The surface that the binder covered on the vertebrate AP complex subunit sigma combined hydrophobic side chains from strands and helices with exposed loop backbone and several acidic residues. The binder was a 123-residue nanobody, and both chains are numbered sequentially, without an antibody numbering scheme. All structures and binding outcomes described here were predicted computationally, not measured.

Target sequence: MLRFVLLFSRQGKLRLQQWYRAGAERDKRKAARELMQAVLARKPKMCSFLEWGELKVVYKRYASLYFCCAIEGADNELLTLELIHRYVELLDKYFGSVCELDIIFNFEKAYFILDEFVMGGEIQDTSKKSVLKAIEQADLLQEEDESPRSVLEEMGLA

Starting nanobody: QVQLVETGGGLVQAGGSLRLSCAASGSTSNIALMGWFRQAPGKEREFVATIRWIGGRTYYADSVKGRFTISRDNGKNMVYLQMHSLKPEDTAIYYCAAWVRRDNEILSGTMYWGQGTQVTVSS

A model of the two together, with the target as the first chain:
């Protein structure tokens, strides 16, 4: 089961976080900070997997962003790495030549794309066409209130 | 390989209007997004507005929403920021920015910045 997903910059700025287990916000902030520090300290050629207490962490760097998933000991690291790659591909198809600013300014859409792909920590349909179709239907049914400045402040990007 | 040149800054009274222009030159075929940021003295650079080069999707900071309009002219490689109802707190150096995607990796690209143009709004 997927326990959490983090997206963060090379400078240690958290861009997105999704937690699939209940917990105190203080504990989540501490875990995110410590994990970011541990991943950022690793050499570029090091393995994309590391042990993190009782969890396994799978991460991948895409230029300026790190995509990081924490999974339980019984879960498959290679499938998790494929999940990261698929998520990045979905972002790229949705935004068209995705850049870090797209994620910052559209964090709610980035969350929605992740949620359509992963529900409650369980991997759903990985078909890019099916996920994009669900996003398009959601866009038609709801007005999206985006506030890039508020997003930046909430994520500590200001 | 992309050069950005801002024009249109200046001094304007509160409630007034200005139009900023940004010309992109060089290797512009892979521009994915352009936008405007600003930096007031003693403050961090802050987001103002962006426009996607394909599709034209726009985003605005809350502080400028309804007062500023970003637009583009792809044929001339130009981006514009039309500013109305200007306030003294809009006083800043305004920077044009462009994100140019490299061909070989998702999220791989270069952010280019212009030299900035001063906007001063007097009360």
């Amino acid at each position: 089961m997927l326990r959490f997903v983090l997206l963060f910059s090379r400078q240690g700025k958290l861009r997105l976080q999704q937690w699939y287990r209940a917990g105190a916000e203080r504990d989540k902030r501490k875990a995110a900070r410590e994990l970011m520090q541990a991943v950022l300290a690793r050499k570029p050629k090091m393995c994309s997997f590391l042990e993190w207490g009782e969890l396994k962490v799978v991460y991948k760097r895409y230029a300026s962003l790190y995509f990081c998933c924490a999974i339980e000991g019984a879960d498959n690291e290679l499938l998790t790495l494929e999940l990261i790659h698929r998520y990045v591909e979905l972002l790229d198809k949705y935004f068209g030549s995705v850049c870090e600013l797209d994620i910052i300014f559209n964090f709610e859409k980035a969350y929605f794309i992740l949620d359509e792909f992963v529900m409650g920590g369980e991997i759903q349909d990985t078909s890019k066409k099916s996920v994009l179709k669900a996003i398009e239907q959601a866009d038609l049914l709801q007005e999206e209130d985006e506030s890039p400045r508020s997003v930046l402040e909430e994520m500590g990007l200001a | 390989q992309v050069q950005l040149v801002e024009t249109g800054g200046g001094l304007v009274q509160a409630g007034g209007s200005l139009r900023l222009s940004c010309a992109a030159s060089g290797s512009t075929s892979n521009i994915a997004l352009m936008g405007w940021f600003r930096q007031a003295p003693g403050k961090e650079r802050e987001f103002v507005a962006t426009i996607r080069w394909i599709g034209g999707r726009t985003y605005y900071a809350d502080s400028v929403k309804g007062r500023f309009t970003i637009s583009r002219d792809n044929g001339k490689n130009m981006v514009y920021l039309q500013m109305h109802s200007l306030k003294p707190e809009d006083t800043a150096i305004y920077y044009c920015a462009a994100w140019v995607r490299r061909d070989n990796e998702i999220l791989s690209g270069t952010m280019y910045w212009g030299q900035g143009t001063q906007v001063t709004v007097s009360s």

The first round introduced L107F in the nanobody's CDR3 and gave a predicted gain. Leucine had rested against target Y62, L65, F67, V98 and C99. Phenylalanine kept these neighbours and also reached V88, L91, E100 and I103, suggesting that the ring filled a hydrophobic pocket more completely. The pose shifted, and binder M111 left target L101. This variant became the working design, against which later rounds were compared until it was replaced.

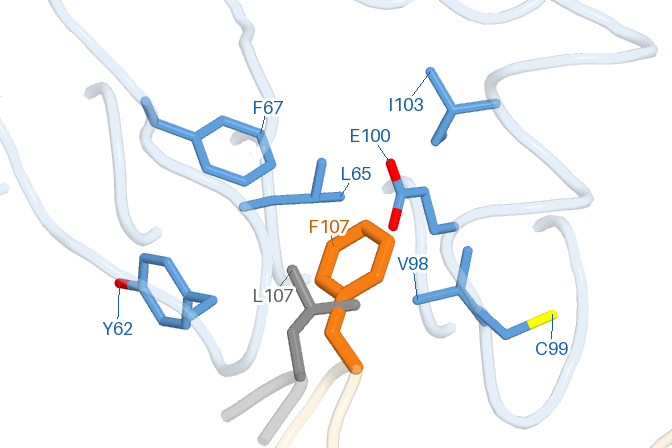
L107F is shown with the old side chain in gray, the new one in orange, and target residues including Y62, L65, F67 and I103 in blue. Throughout, dashed lines are the polar contacts of just the one model drawn; a bond that most other predictions lack is treated as absent in the text.

R52V/F107Y produced a large predicted loss and was discarded. In CDR2, R52 had formed a salt bridge with target D102 and hydrogen bonds to the backbone of target F95, G96 and S97, none of which a valine side chain can supply. However, the variant could not be placed reliably, and the loss could not be assigned to either substitution alone.

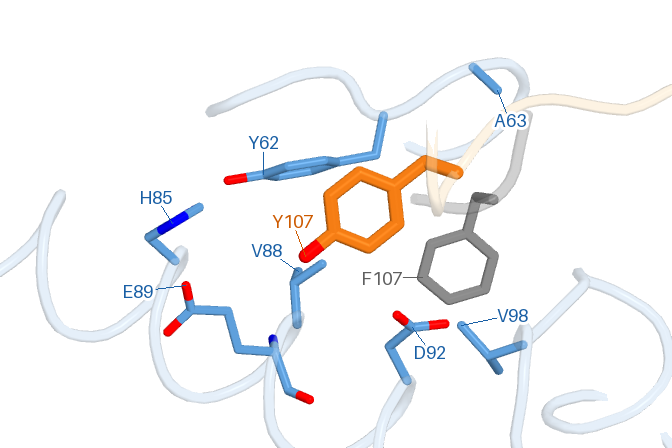
F107Y is overlaid on the earlier design's pose, near target Y62, V88, D92 and V98.

I106P, in CDR3, left predicted binding essentially unchanged and was not retained. Proline preserved isoleucine's contacts with target V88 and D92 but not E89. Binder F107 gained a backbone hydrogen bond with target V98 while losing touch with V88, changes that may have offset one another.

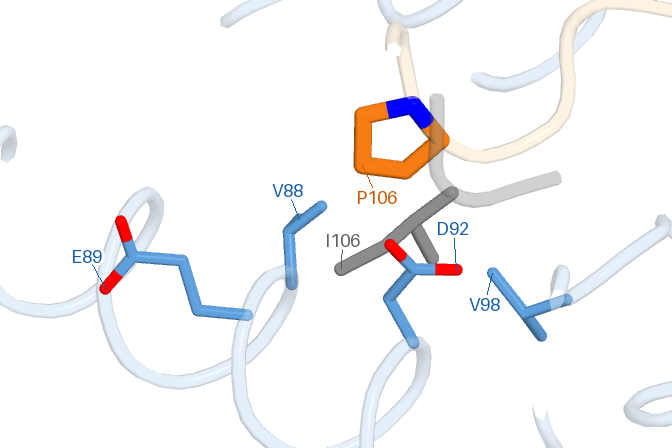
I106P is shown with target V88, E89, D92 and V98.

The predicted effect of S108G/G109E, also in CDR3, was positive, and both substitutions entered the working design. Position 108 only grazed target A63 before and after. Whereas G109 had lacked a stable partner, glutamate lay against target C99 and hydrogen-bonded to the backbone of E100, despite that residue's like charge. The pose shifted: binder R57 and R101 gained hydrogen bonds to target N106 and the V98 backbone, respectively, and binder W99 moved from target V98 and C99 to L101. The added bonds plausibly helped, although neither substitution was tested alone.

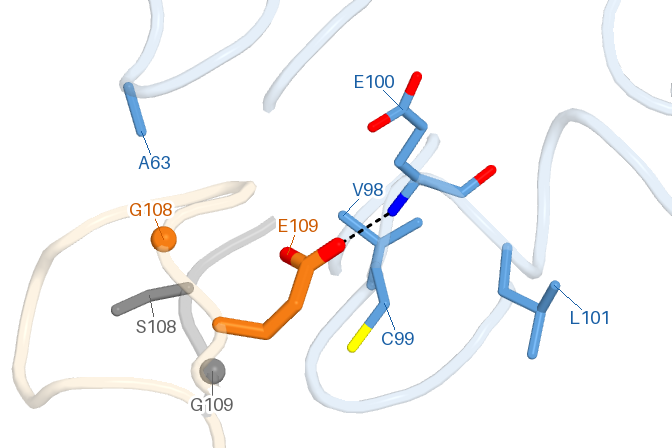
S108G/G109E is shown with target A63, C99, E100 and L101.

With G108R, predicted binding was weaker, so glycine stayed. Arginine made firmer contact with target A63, while binder E105 lost its own contact there. A bulky side chain may have disturbed the loop, but the contacts gave no clear explanation.

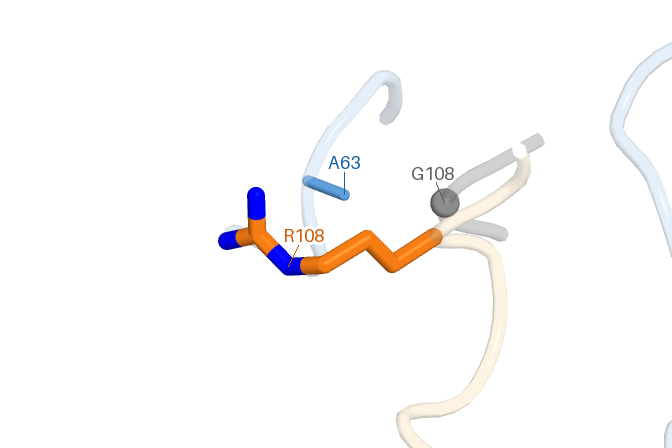
G108R appears beside target A63.

The CDR3 substitution R101Y brought a predicted loss and was set aside. Tyrosine still touched target S97, but arginine's salt bridge to target D92 and hydrogen bond to the V98 backbone disappeared. This acidic rim of the pocket appeared to suit a long, positively charged donor.

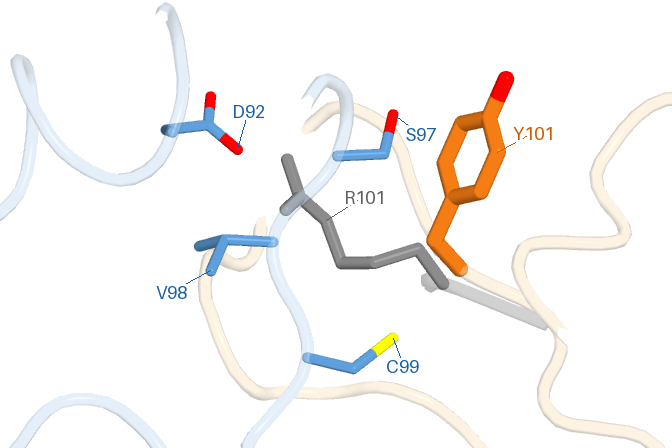
R101Y is shown with target D92, S97, V98 and C99.

At the adjacent position, R102M was predicted to be neutral and was not kept. Arginine had only brushed target A63, and methionine found no consistent partner, as might be expected of a peripheral position.

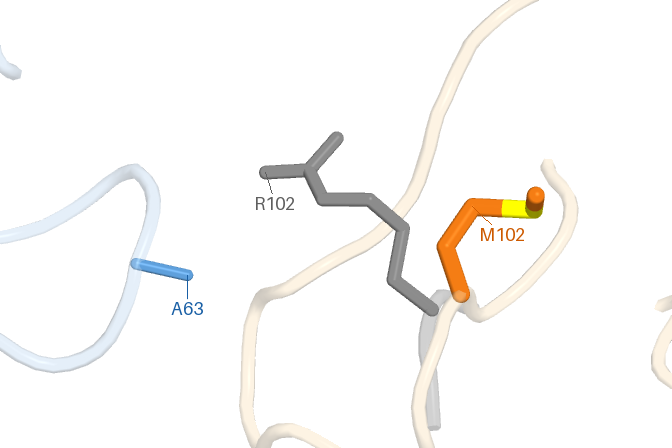
R102M appears with target A63.

L33I, in CDR1, strengthened predicted binding and was carried forward. Both isomers lay against target C99 and L101. The β-branched side chain may have fitted that patch better, but the unchanged contacts did not explain the gain.

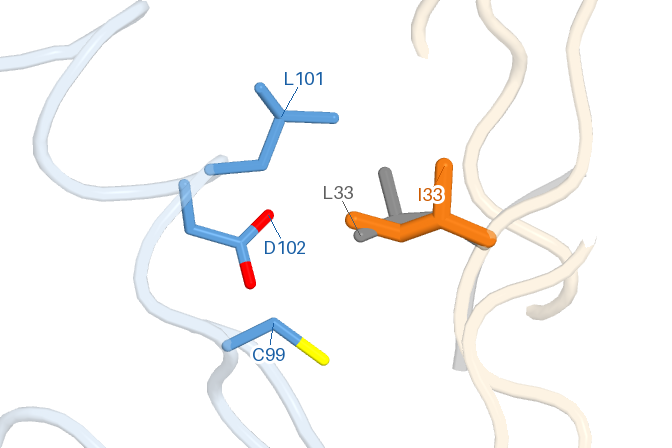
L33I is shown with target C99, L101 and D102.

The ninth round repeated I106P in the updated working design, where it yielded a predicted gain and was adopted. Proline again kept target V88 and D92 and gave up E89. Binder F107 again acquired a backbone hydrogen bond with target V98, this time losing L91, and binder R101 came against target C99. Proline may have held the loop in a shape suited to backbone pairing. Since the same bond had brought no net benefit earlier, the advantage apparently depended on the intervening substitutions.

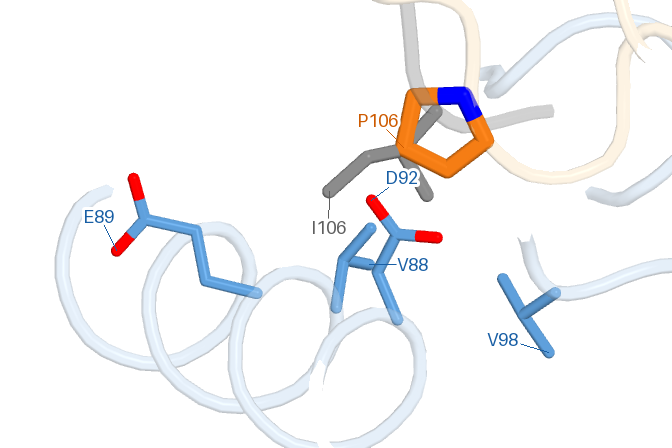
I106P is drawn alongside target V88, E89, D92 and V98.

Predicted binding was much weaker with R57P/E109Y, which was rejected. In CDR2, R57 had offered a hydrogen bond to target N106 and a salt bridge to D139, whereas proline scarcely reached N106. Tyrosine at 109 touched target C99 and M155 but lacked the bond to the E100 backbone. Binder R45, F47 and T50 also lost contacts with target L152, V151 and F105, respectively. Removing polar anchors from two loops probably mattered, although their shares could not be separated.

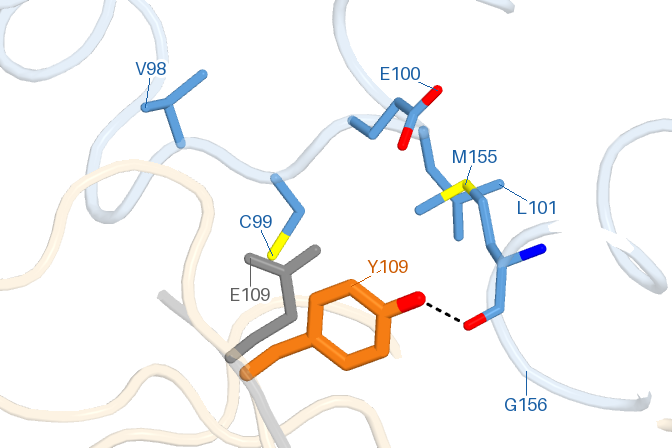
E109Y is shown with target C99, E100, L101 and M155.

F107Y on its own had a negative predicted effect, and phenylalanine remained. Tyrosine occupied the same pocket and kept the backbone bonds with target S64 and V98, so lost contacts did not account for the result. One likely cost was burying a hydroxyl group among hydrophobic side chains.

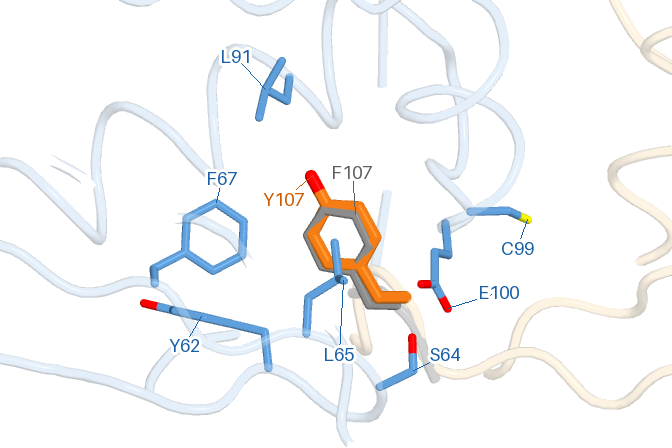
F107Y is drawn among target Y62, S64, L65, F67 and L91.

P106L led to a predicted loss and was dropped. Leucine added target Y62 to the existing contacts with V88 and D92, but binder F107 lost its backbone bonds with target S64 and V98, and binder R57 lost its bond to target N106. Loop geometry seemed to matter more here than additional hydrophobic contact.

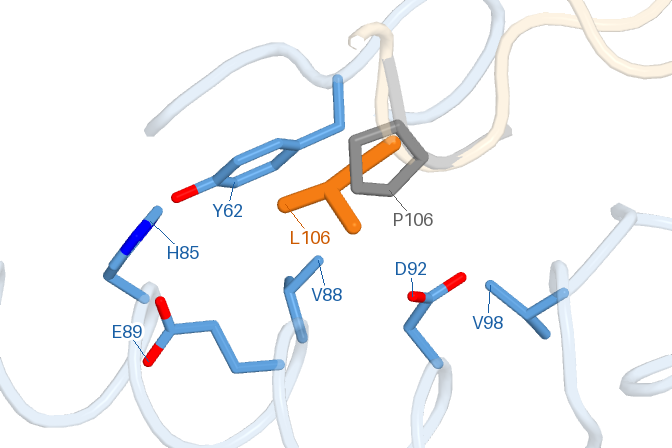
P106L is shown with target Y62, V88, D92 and V98.

The reversion F107L weakened predicted binding greatly and was not adopted. Leucine maintained the backbone bonds but no longer reached target E100 or I103, and the bond between binder R57 and target N106 disappeared. As in the first round, the pocket appeared to favor the larger ring.

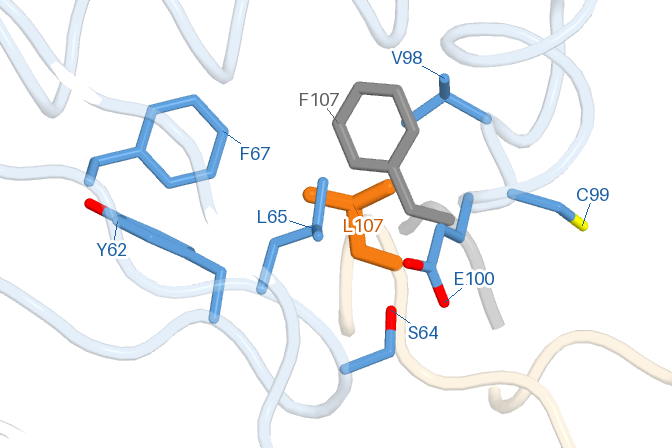
F107L is drawn among target Y62, L65, F67, V98 and E100.

A predicted loss followed E109M, leaving glutamate in place. Methionine stayed against target C99 and removed the like-charge pairing with E100, but forfeited the hydrogen bond to that residue's backbone. Binder R101 also lost its hold on target V98 and C99. The hydrogen bonding seemingly outweighed any repulsion.

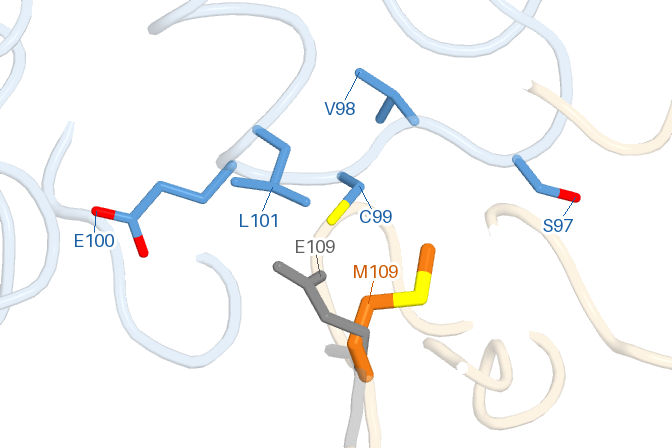
E109M is shown with target V98, C99 and E100.

For P106K, the predicted effect was strongly negative, and proline was retained. Lysine still touched target V88 and D92 but formed no salt bridge, while binder I33 and Y59 lost packing against target C99 and N106, respectively. Greater loop flexibility and a charge beside target V88 may have contributed, although the contacts did not explain the size of the loss.

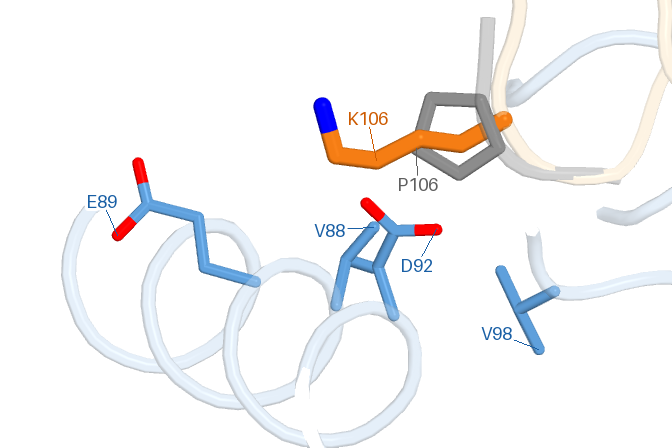
P106K appears with target V88, E89, D92 and V98.

F107V/E109V caused a large predicted loss and was discarded. No reliable pose emerged, so new contacts could not be assessed. Valine lacks both the ring that had filled the pocket and the carboxylate that had bonded to the target E100 backbone, and either absence could have contributed.

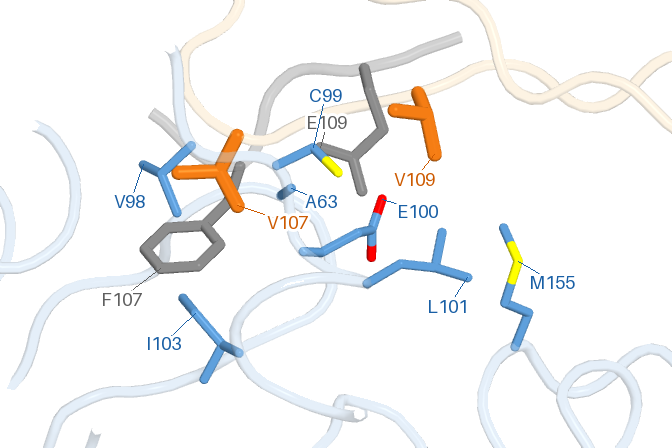
F107V/E109V is shown with target V98, C99, E100 and I103.

The best design was therefore that of the ninth round, carrying L33I/I106P/L107F/S108G/G109E. Its predicted binding was much stronger than that of the starting nanobody, and its interface was modelled with confidence.

Final nanobody: QVQLVETGGGLVQAGGSLRLSCAASGSTSNIAIMGWFRQAPGKEREFVATIRWIGGRTYYADSVKGRFTISRDNGKNMVYLQMHSLKPEDTAIYYCAAWVRRDNEPFGETMYWGQGTQVTVSS

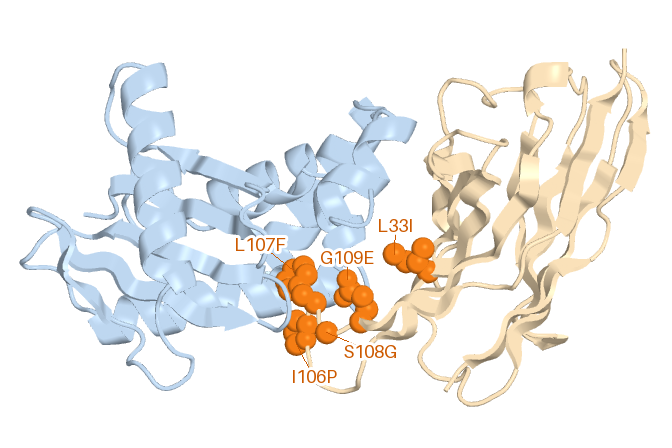
The final complex is shown with the target in pale blue, the binder in pale orange, and side chains that differ from the start as orange spheres.

Overall, the predictions favored a CDR3 that placed phenylalanine at 107 in the pocket lined by target Y62, L65, F67, V98 and I103, with its backbone bonded to target S64 and V98. In the final setting, the preferred neighbours were a rigid proline at 106, glycine at 108 and a hydrogen-bond acceptor, glutamate, at 109. Isoleucine at binder position 33 suited the patch formed by target C99 and L101. Binder R52, R57 and R101 paired with target D102, D139 and D92, respectively, and supplied further hydrogen bonds, although only R101 was tested alone. Binder position 102 tolerated methionine. The predictions disfavored a smaller or hydroxyl-bearing side chain at 107, leucine or lysine at 106, arginine at 108, and the exchange of polar anchors for side chains that offered only packing.